The site considered here, on 7,8-dihydroneopterin aldolase from Flavobacteriales, mixes apolar side chains with glutamates across helix, strand and loop. A binder has to cover the greasy parts while accommodating charged and polar groups that are costly to strip of water.

Target sequence: MTGHRIDVLGQRFYSNHGCLPEEAVIGQEYLVNVRIWVDLTPSAESDDLDQTVDYVDVHRICAREMAIRSKLVEHVAGRILKALRAELPLTNAIDRIEVEITKFAPPIGGDCDRIAVTLQG

Starting design, an 88-residue minibinder: GRRFLERIEEQLDRVVSVFREFRRGDPEKASMYLPRFYLLVRNKRRLLKRAREAGGPPEDRAYIRELERRLEEFERELEEFERELARQ

Computed backbone of the complex, before any changes:
Amino acid sequence: MTGHRIDVLGQRFYSNHGCLPEEAVIGQEYLVNVRIWVDLTPSAESDDLDQTVDYVDVHRICAREMAIRSKLVEHVAGRILKALRAELPLTNAIDRIEVEITKFAPPIGGDCDRIAVTLQG
Amino acid sequence: GRRFLERIEEQLDRVVSVFREFRRGDPEKASMYLPRFYLLVRNKRRLLKRAREAGGPPEDRAYIRELERRLEEFERELEEFERELARQ
């Protein structure tokens, strides 16, 4: 295990997740951070895209899953994590994936800027 | 294209309707969602800016300008409501 990783950070989506009926109409801004622990030595030496994780693929998967409404933020985070494991190349070489989703302006009745949910697998 | 702008308009119409309904019948809920209404305005303004910069036929450019004006109007409506809350 090298400790090497690829971070795809600050991916913004406007999505309609949430348990309340009005959330399906109003929508909300979300931030998605993905961190993938994988040995980057082969691609660092070869300059070969086939030997690394392509962040375009990561973003495409995140965009697809964020466009499908879930009630719970951890549910869509779980779908992203599962999809990343199933669809990214080099999946056997990936040590860990972390998916963090931030929901801005949660409807909790207090002065709260955001909540975040993080899953790892 | 034109369908993209029509989708923005549909979303704006629905959200404006939700806000006005809450403001009249459940102002506490309107207040709770106020930050989200502002985020919608910001998001749609960004999308329209990109559409304007991409260019297009004169009628689409006019449609973009009208949607931008309606977003400004909605934002002013939100600000008015926010000022009402501050006076309570």
């Amino acid at each position: 295990m090298t400790g090497h990783r690829i971070d795809v950070l600050g991916q913004r989506f406007y999505s309609n997740h949430g348990c309340l009926p009005e959330e399906a109409v109003i929508g909300q801004e979300y931030l998605v951070n993905v961190r993938i622990w994988v040995d980057l030595t082969p691609s660092a030496e070869s300059d070969d895209l086939d030997q690394t994780v392509d962040y375009v693929d990561v973003h495409r998967i995140c965009a697809r899953e964020m466009a499908i409404r879930s009630k719970l933020v951890e549910h869509v985070a779980g779908r992203i994590l599962k999809a990343l494991r199933a669809e990214l190349p080099l999946t056997n070489a990936i040590d860990r994936i972390e998916v963090e989703i931030t929901k801005f302006a949660p409807p909790i009745g207090g002065d709260c800027d955001r909540i975040a949910v993080t899953l790892q697998g | 294209g034109r369908r993209f702008l029509e989708r923005i308009e549909e979303q704006l119409d629905r959200v404006v309707s939700v806000f006005r309904e809450f403001r009249r019948g459940d102002p506490e809920k309107a207040s709770m969602y106020l930050p989200r209404f502002y985020l919608l305005v910001r998001n749609k303004r960004r999308l329209l800016k990109r559409a304007r910069e991409a260019g297009g036929p004169p009628e689409d450019r006019a449609y973009i300008r009208e949607l931008e004006r309606r977003l400004e109007e909605f934002e002013r409506e939100l600000e008015e409501f926010e000022r009402e809350l501050a006076r309570q």

All structures and binding outcomes were computed, and nothing was measured. Each step was compared with the parent, meaning the best design up to that point. Mutations always refer to the binder.

## Step 1: Y33A

The starting design had no reliable pose, so Tyr33, in binder helix 2, had no assignable contacts. Trimming it to alanine left predicted binding about the same, and the parent was kept. Ala33 only grazed target Ile26.

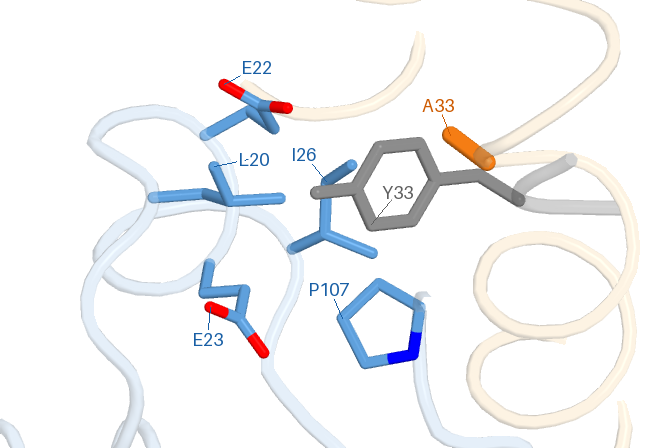
Y33A near target Leu20, Glu22, Ile26 and Pro107, with the old side chain gray, the new one orange and target residues blue. In every panel, a dashed line is a polar contact in that particular model; the discussion ignores those that don't recur across predictions.

## Step 2: R46Y

Arg46, further along helix 2 and also without defined partners, became tyrosine. The variant was expected to bind about as well as the parent and was set aside. Exchanging this charge for a ring did not settle the pose.

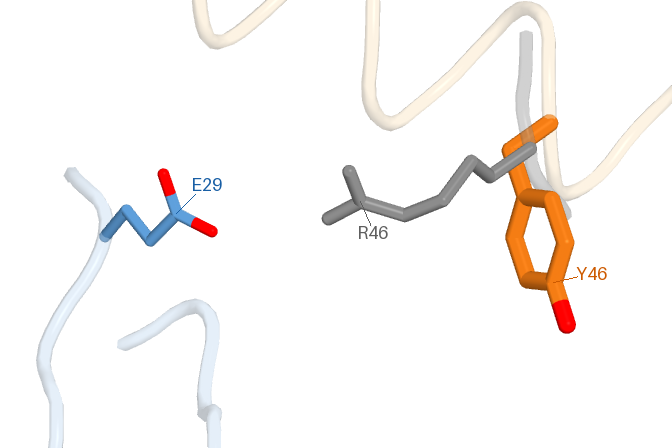
R46Y beside target Glu29.

## Step 3: K29N/N43T

Lys29 and Asn43 of helix 2, neither with known contacts, were mutated together. The pair was expected to hurt and was dropped. The pose remained uncertain, and the effect could not be assigned to either mutation.

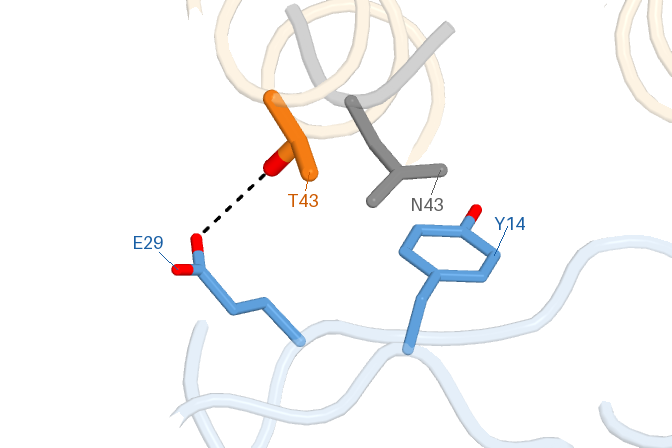
N43T with target Tyr14 and Glu29.

## Step 4: R14Y

Tyrosine replaced Arg14 in helix 1, whose partners were likewise undefined. This design was predicted to bind more weakly and was not kept. There was no dependable interface to explain why.

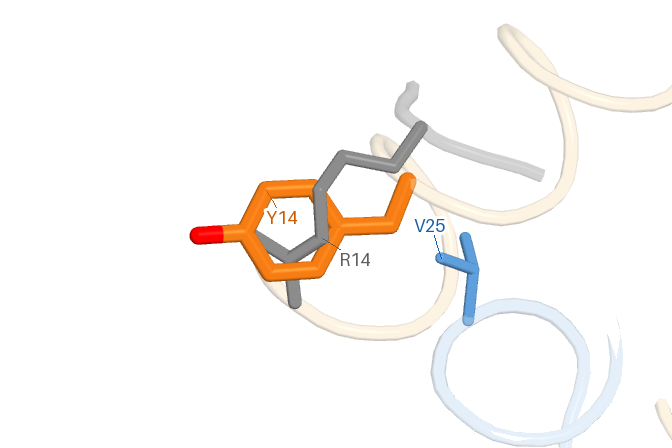
R14Y beside target Val25.

## Step 5: R36E/F37L

This step reversed the charge of Arg36 and removed the ring of Phe37, helix 2 neighbours with no established contacts. The result was expected to be a weaker binder, so the starting design remained the parent. Its placement was too uncertain to suggest a cause.

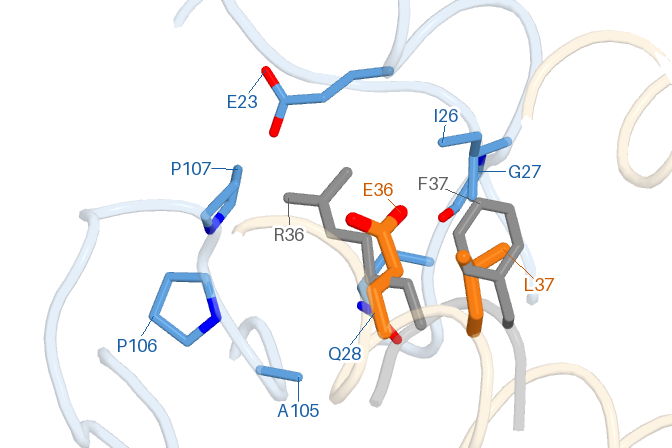
R36E/F37L near target Glu23, Ile26, Gln28 and Pro107.

## Step 6: L40F

Leu40 in helix 2, with no assignable partner, became phenylalanine. The variant was predicted to bind more tightly and became the parent. It had a credible pose, in which Phe40 rested against target Tyr14. The larger, flat side chain probably offered that ring a better packing surface.

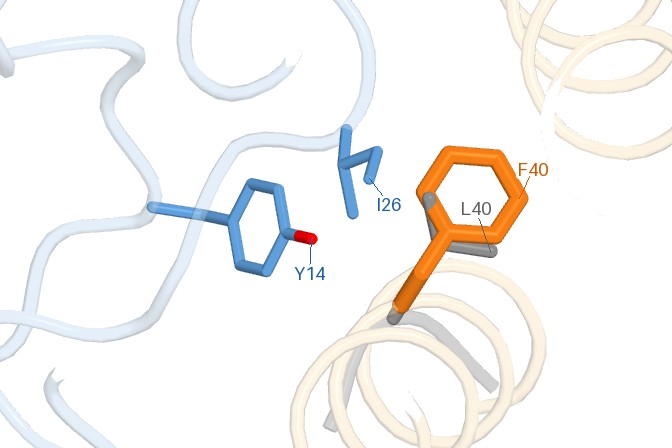
L40F with target Tyr14 and Ile26.

## Step 7: Y33F

Tyr33 now hydrogen-bonded to target Glu22 and lay against Glu22, Ile26 and Pro107. Removing its hydroxyl was expected to hurt, and tyrosine stayed. Phe33 kept those neighbours and added target Leu20, but the hydrogen bond disappeared, as did the contact between binder Leu39 and target Glu29. In this parent, the added packing apparently did not cover the losses.

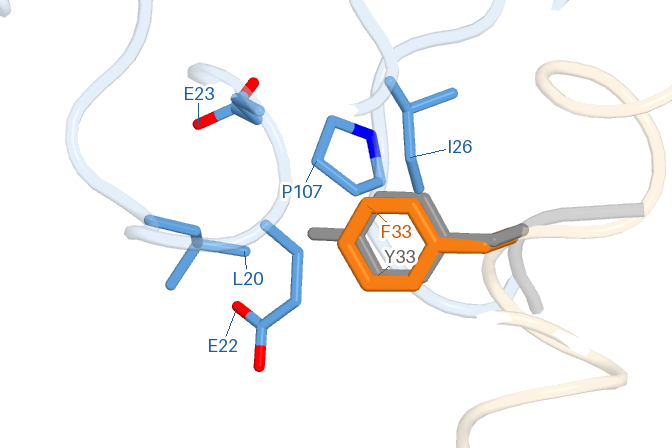
Y33F among target Leu20, Glu22, Ile26 and Pro107.

## Step 8: K44N

Asparagine replaced Lys44, a helix 2 residue that only brushed target Tyr14. The design was predicted to bind more weakly and was discarded. It no longer had a reliable pose, which so light a contact hardly explained, although asparagine's poor helix propensity may have contributed.

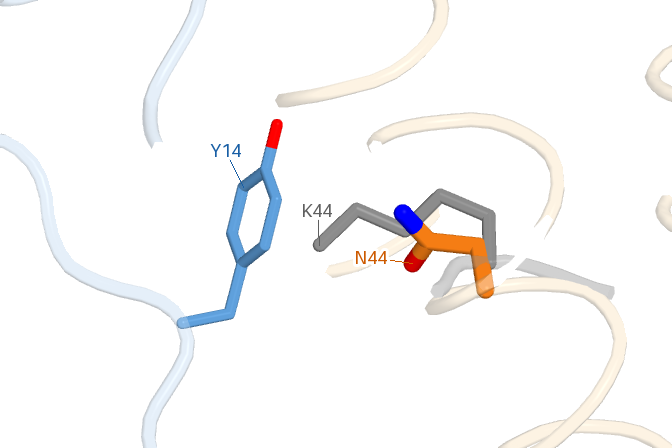
K44N beside target Tyr14.

## Step 9: R36K

Arg36 touched target Glu23, Gln28 and Pro107, forming a salt bridge with Glu23 and a hydrogen bond to the Ala105 backbone. It also sat near the like charge of target Lys103. Substituting lysine was expected to give a weaker binder, and the parent stood. The pose became uncertain, perhaps because lysine kept the repulsion without reproducing arginine's hydrogen-bonding geometry.

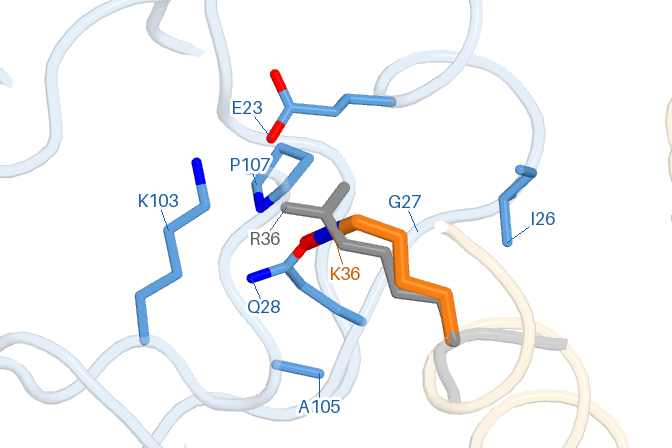
R36K with target Glu23, Gln28, Lys103, Ala105 and Pro107.

## Step 10: R36M

The same Arg36, with its salt bridge, hydrogen bond and positive neighbour, became methionine. This variant was predicted to bind far more tightly and took over as parent.

Met36 nestled among target Glu23, Ile26, Gln28 and Pro107, and binder Phe40 gained contact with Ile26. Arginine's polar bonds were gone, along with the packing of binder Val18 against Ile26 and the salt bridge from binder Lys29 to target Glu22. A flexible, neutral chain probably suited this partly apolar spot while avoiding repulsion from target Lys103. That reading also fitted the lysine variant and, less cleanly, the double mutant carrying glutamate.

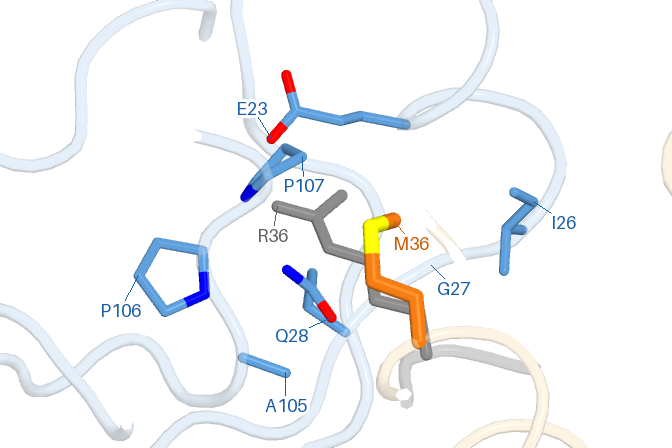
R36M among target Glu23, Ile26, Gln28 and Pro107.

## Step 11: R14F

Arg14, which leaned on target Val25, was mutated to phenylalanine. The change was expected to hurt greatly and was rejected. Phe14 made only glancing contact with Val25. Together with R14Y, this suggested that a rigid ring substituted poorly for arginine's long, flexible chain, though the contacts did not explain the size of the effect.

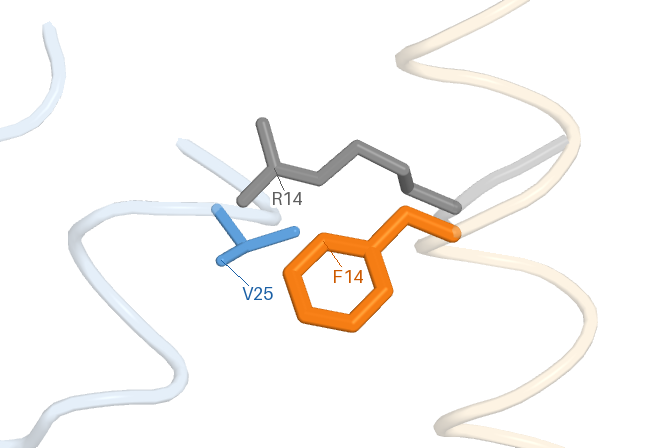
R14F beside target Val25.

## Step 12: M32S

Serine replaced Met32 of helix 2, which covered target Pro107 and Gly109. Predicted binding was essentially unchanged, and methionine was retained. Ser32 scarcely reached Gly109, while binder Tyr33 lost its packing with target Ile26 and binder Met36 with target Glu23. These contacts seemed dispensable in this parent.

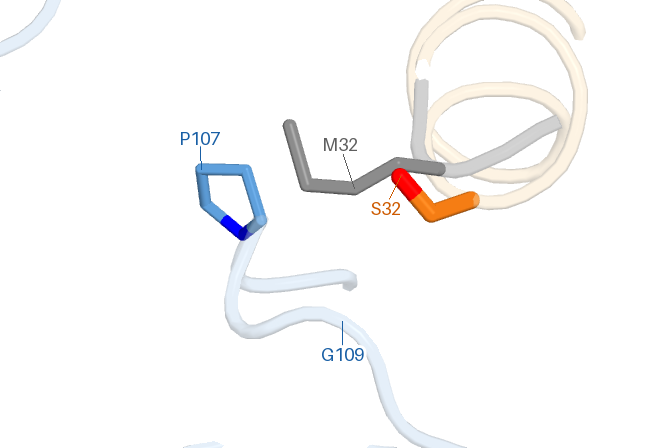
M32S with target Pro107 and Gly109.

## Step 13: V18L/Y33F

Val18 in helix 1 lightly touched target Glu22 and Val25. Tyr33 hydrogen-bonded to Glu22 and lay against target Leu20, Glu22, Ile26 and Pro107. With leucine and phenylalanine in their places, the design was expected to be a stronger binder, and both mutations were carried forward.

Leu18 packed against Glu22, Val25 and Ile26, Phe33 kept the ring's neighbours, and binder Lys29 regained its salt bridge with Glu22. Leucine's longer reach and the restored charge pair may have offset the missing hydrogen bond. Y33F alone had been expected to hurt in an earlier parent, but V18L was never tried alone, so the gain belonged to the pair.

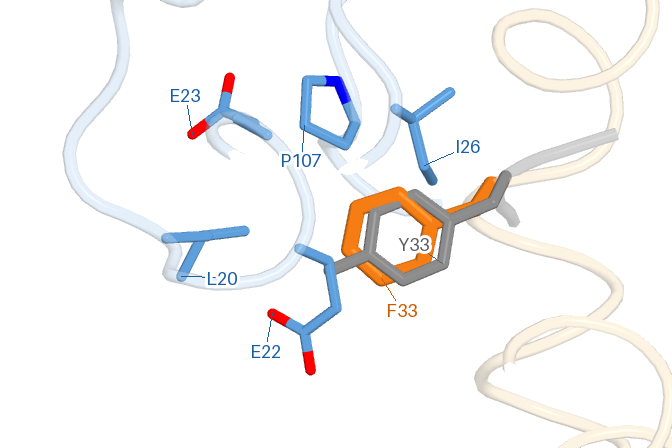
Y33F near target Leu20, Glu22, Glu23, Ile26 and Pro107.

## Step 14: L18Y

Leu18, spanning target Glu22, Val25 and Ile26, became tyrosine. The variant was predicted to bind more weakly, so leucine stayed. Tyr18 still met Glu22 and Val25 but lost Ile26. The position probably suited a medium-sized aliphatic chain, longer than valine and less bulky than a ring.

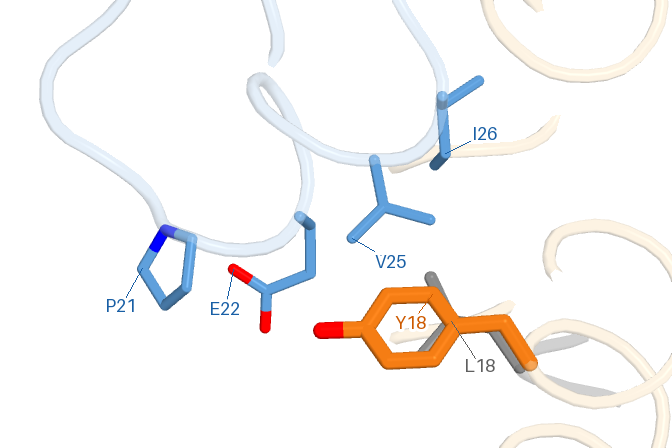
L18Y with target Pro21, Glu22, Val25 and Ile26.

## Step 15: L39S

Leu39 in helix 2 rested on target Glu29 and Phe104. Mutating it to serine was expected to help, and this variant became the parent. Ser39 touched target Gln28 and hydrogen-bonded to the Glu29 backbone. Binder Met36 also reached target Gly27, and the backbone of binder Phe40 formed a hydrogen bond with target Tyr14, although binder Arg42 lost its salt bridge to Glu29. The smaller side chain may have let the helix settle closer to the target strand.

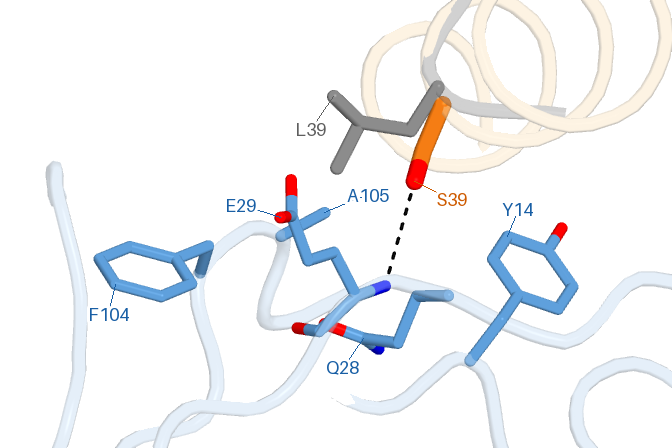
L39S near target Tyr14, Gln28, Glu29 and Phe104.

## Step 16: L18R/F37W

Leu18 contacted target Glu22, Val25 and Ile26, and Phe37 also lay against Ile26. With arginine and tryptophan substituted, the design was expected to be a much weaker binder and was dropped. Arg18 traded leucine's packing for a salt bridge with Glu22, while binder Lys29 lost its own. Trp37 still met Ile26, but binder Met32 and Met36 lost target Gly109 and Gly27, respectively. Lost apolar contact, competition for Glu22 or tryptophan's bulk could each have contributed.

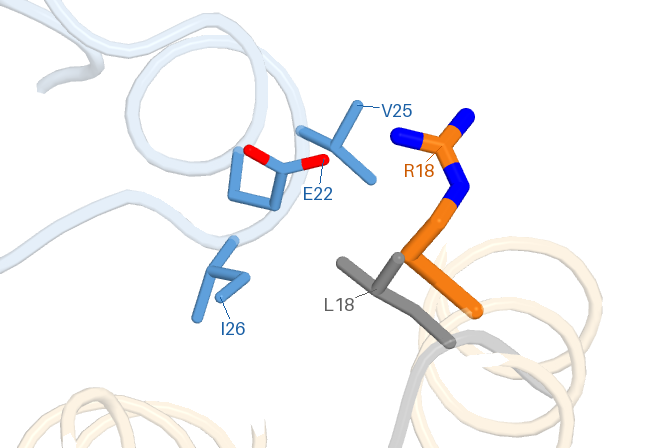
L18R with target Glu22, Val25 and Ile26.

## The resulting design

The best design came from step 15 and carried V18L/Y33F/R36M/L39S/L40F. It was predicted to bind far more tightly than the starting design, with a confidently modelled interface.

Final sequence: GRRFLERIEEQLDRVVSLFREFRRGDPEKASMFLPMFYSFVRNKRRLLKRAREAGGPPEDRAYIRELERRLEEFERELEEFERELARQ

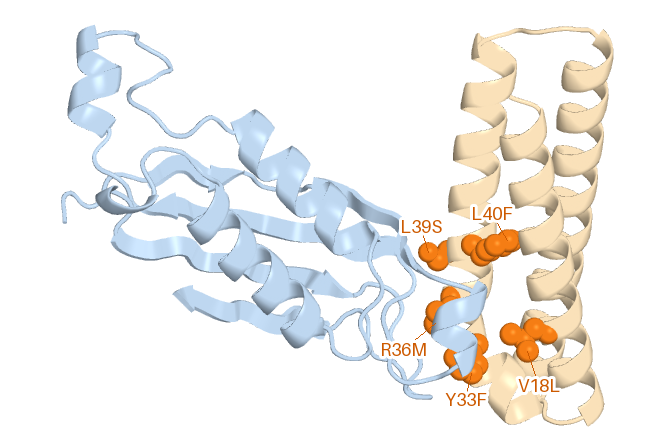
The whole complex, with the target pale blue, the binder pale orange and side chains that differ from the start as orange spheres.

## What the predictions favored

The predictions favored an apolar cluster around target Ile26, built from binder positions 18, 33, 36, 37 and 40. The clearest preference was for neutral, flexible methionine at 36. Leucine suited 18, and phenylalanine was preferred to leucine at 40. Phe33 reached target Leu20 and Pro107 but was favored only alongside V18L, while Phe37 was never varied alone.

Around this cluster, the models favored a small hydrogen-bonding residue at binder position 39, facing the target Glu29 backbone, and arginine at 14, against target Val25. Binder Lys29 paired with target Glu22, and binder Asn43 met target Tyr14. Position 32 tolerated serine.

The predictions argued against aromatic rings at binder position 14, tyrosine at 18, positive charge at 36, asparagine at 44 and the L18R/F37W combination. Despite the site's glutamates, a salt bridge did not guarantee tighter predicted binding, and close packing generally appeared to matter more.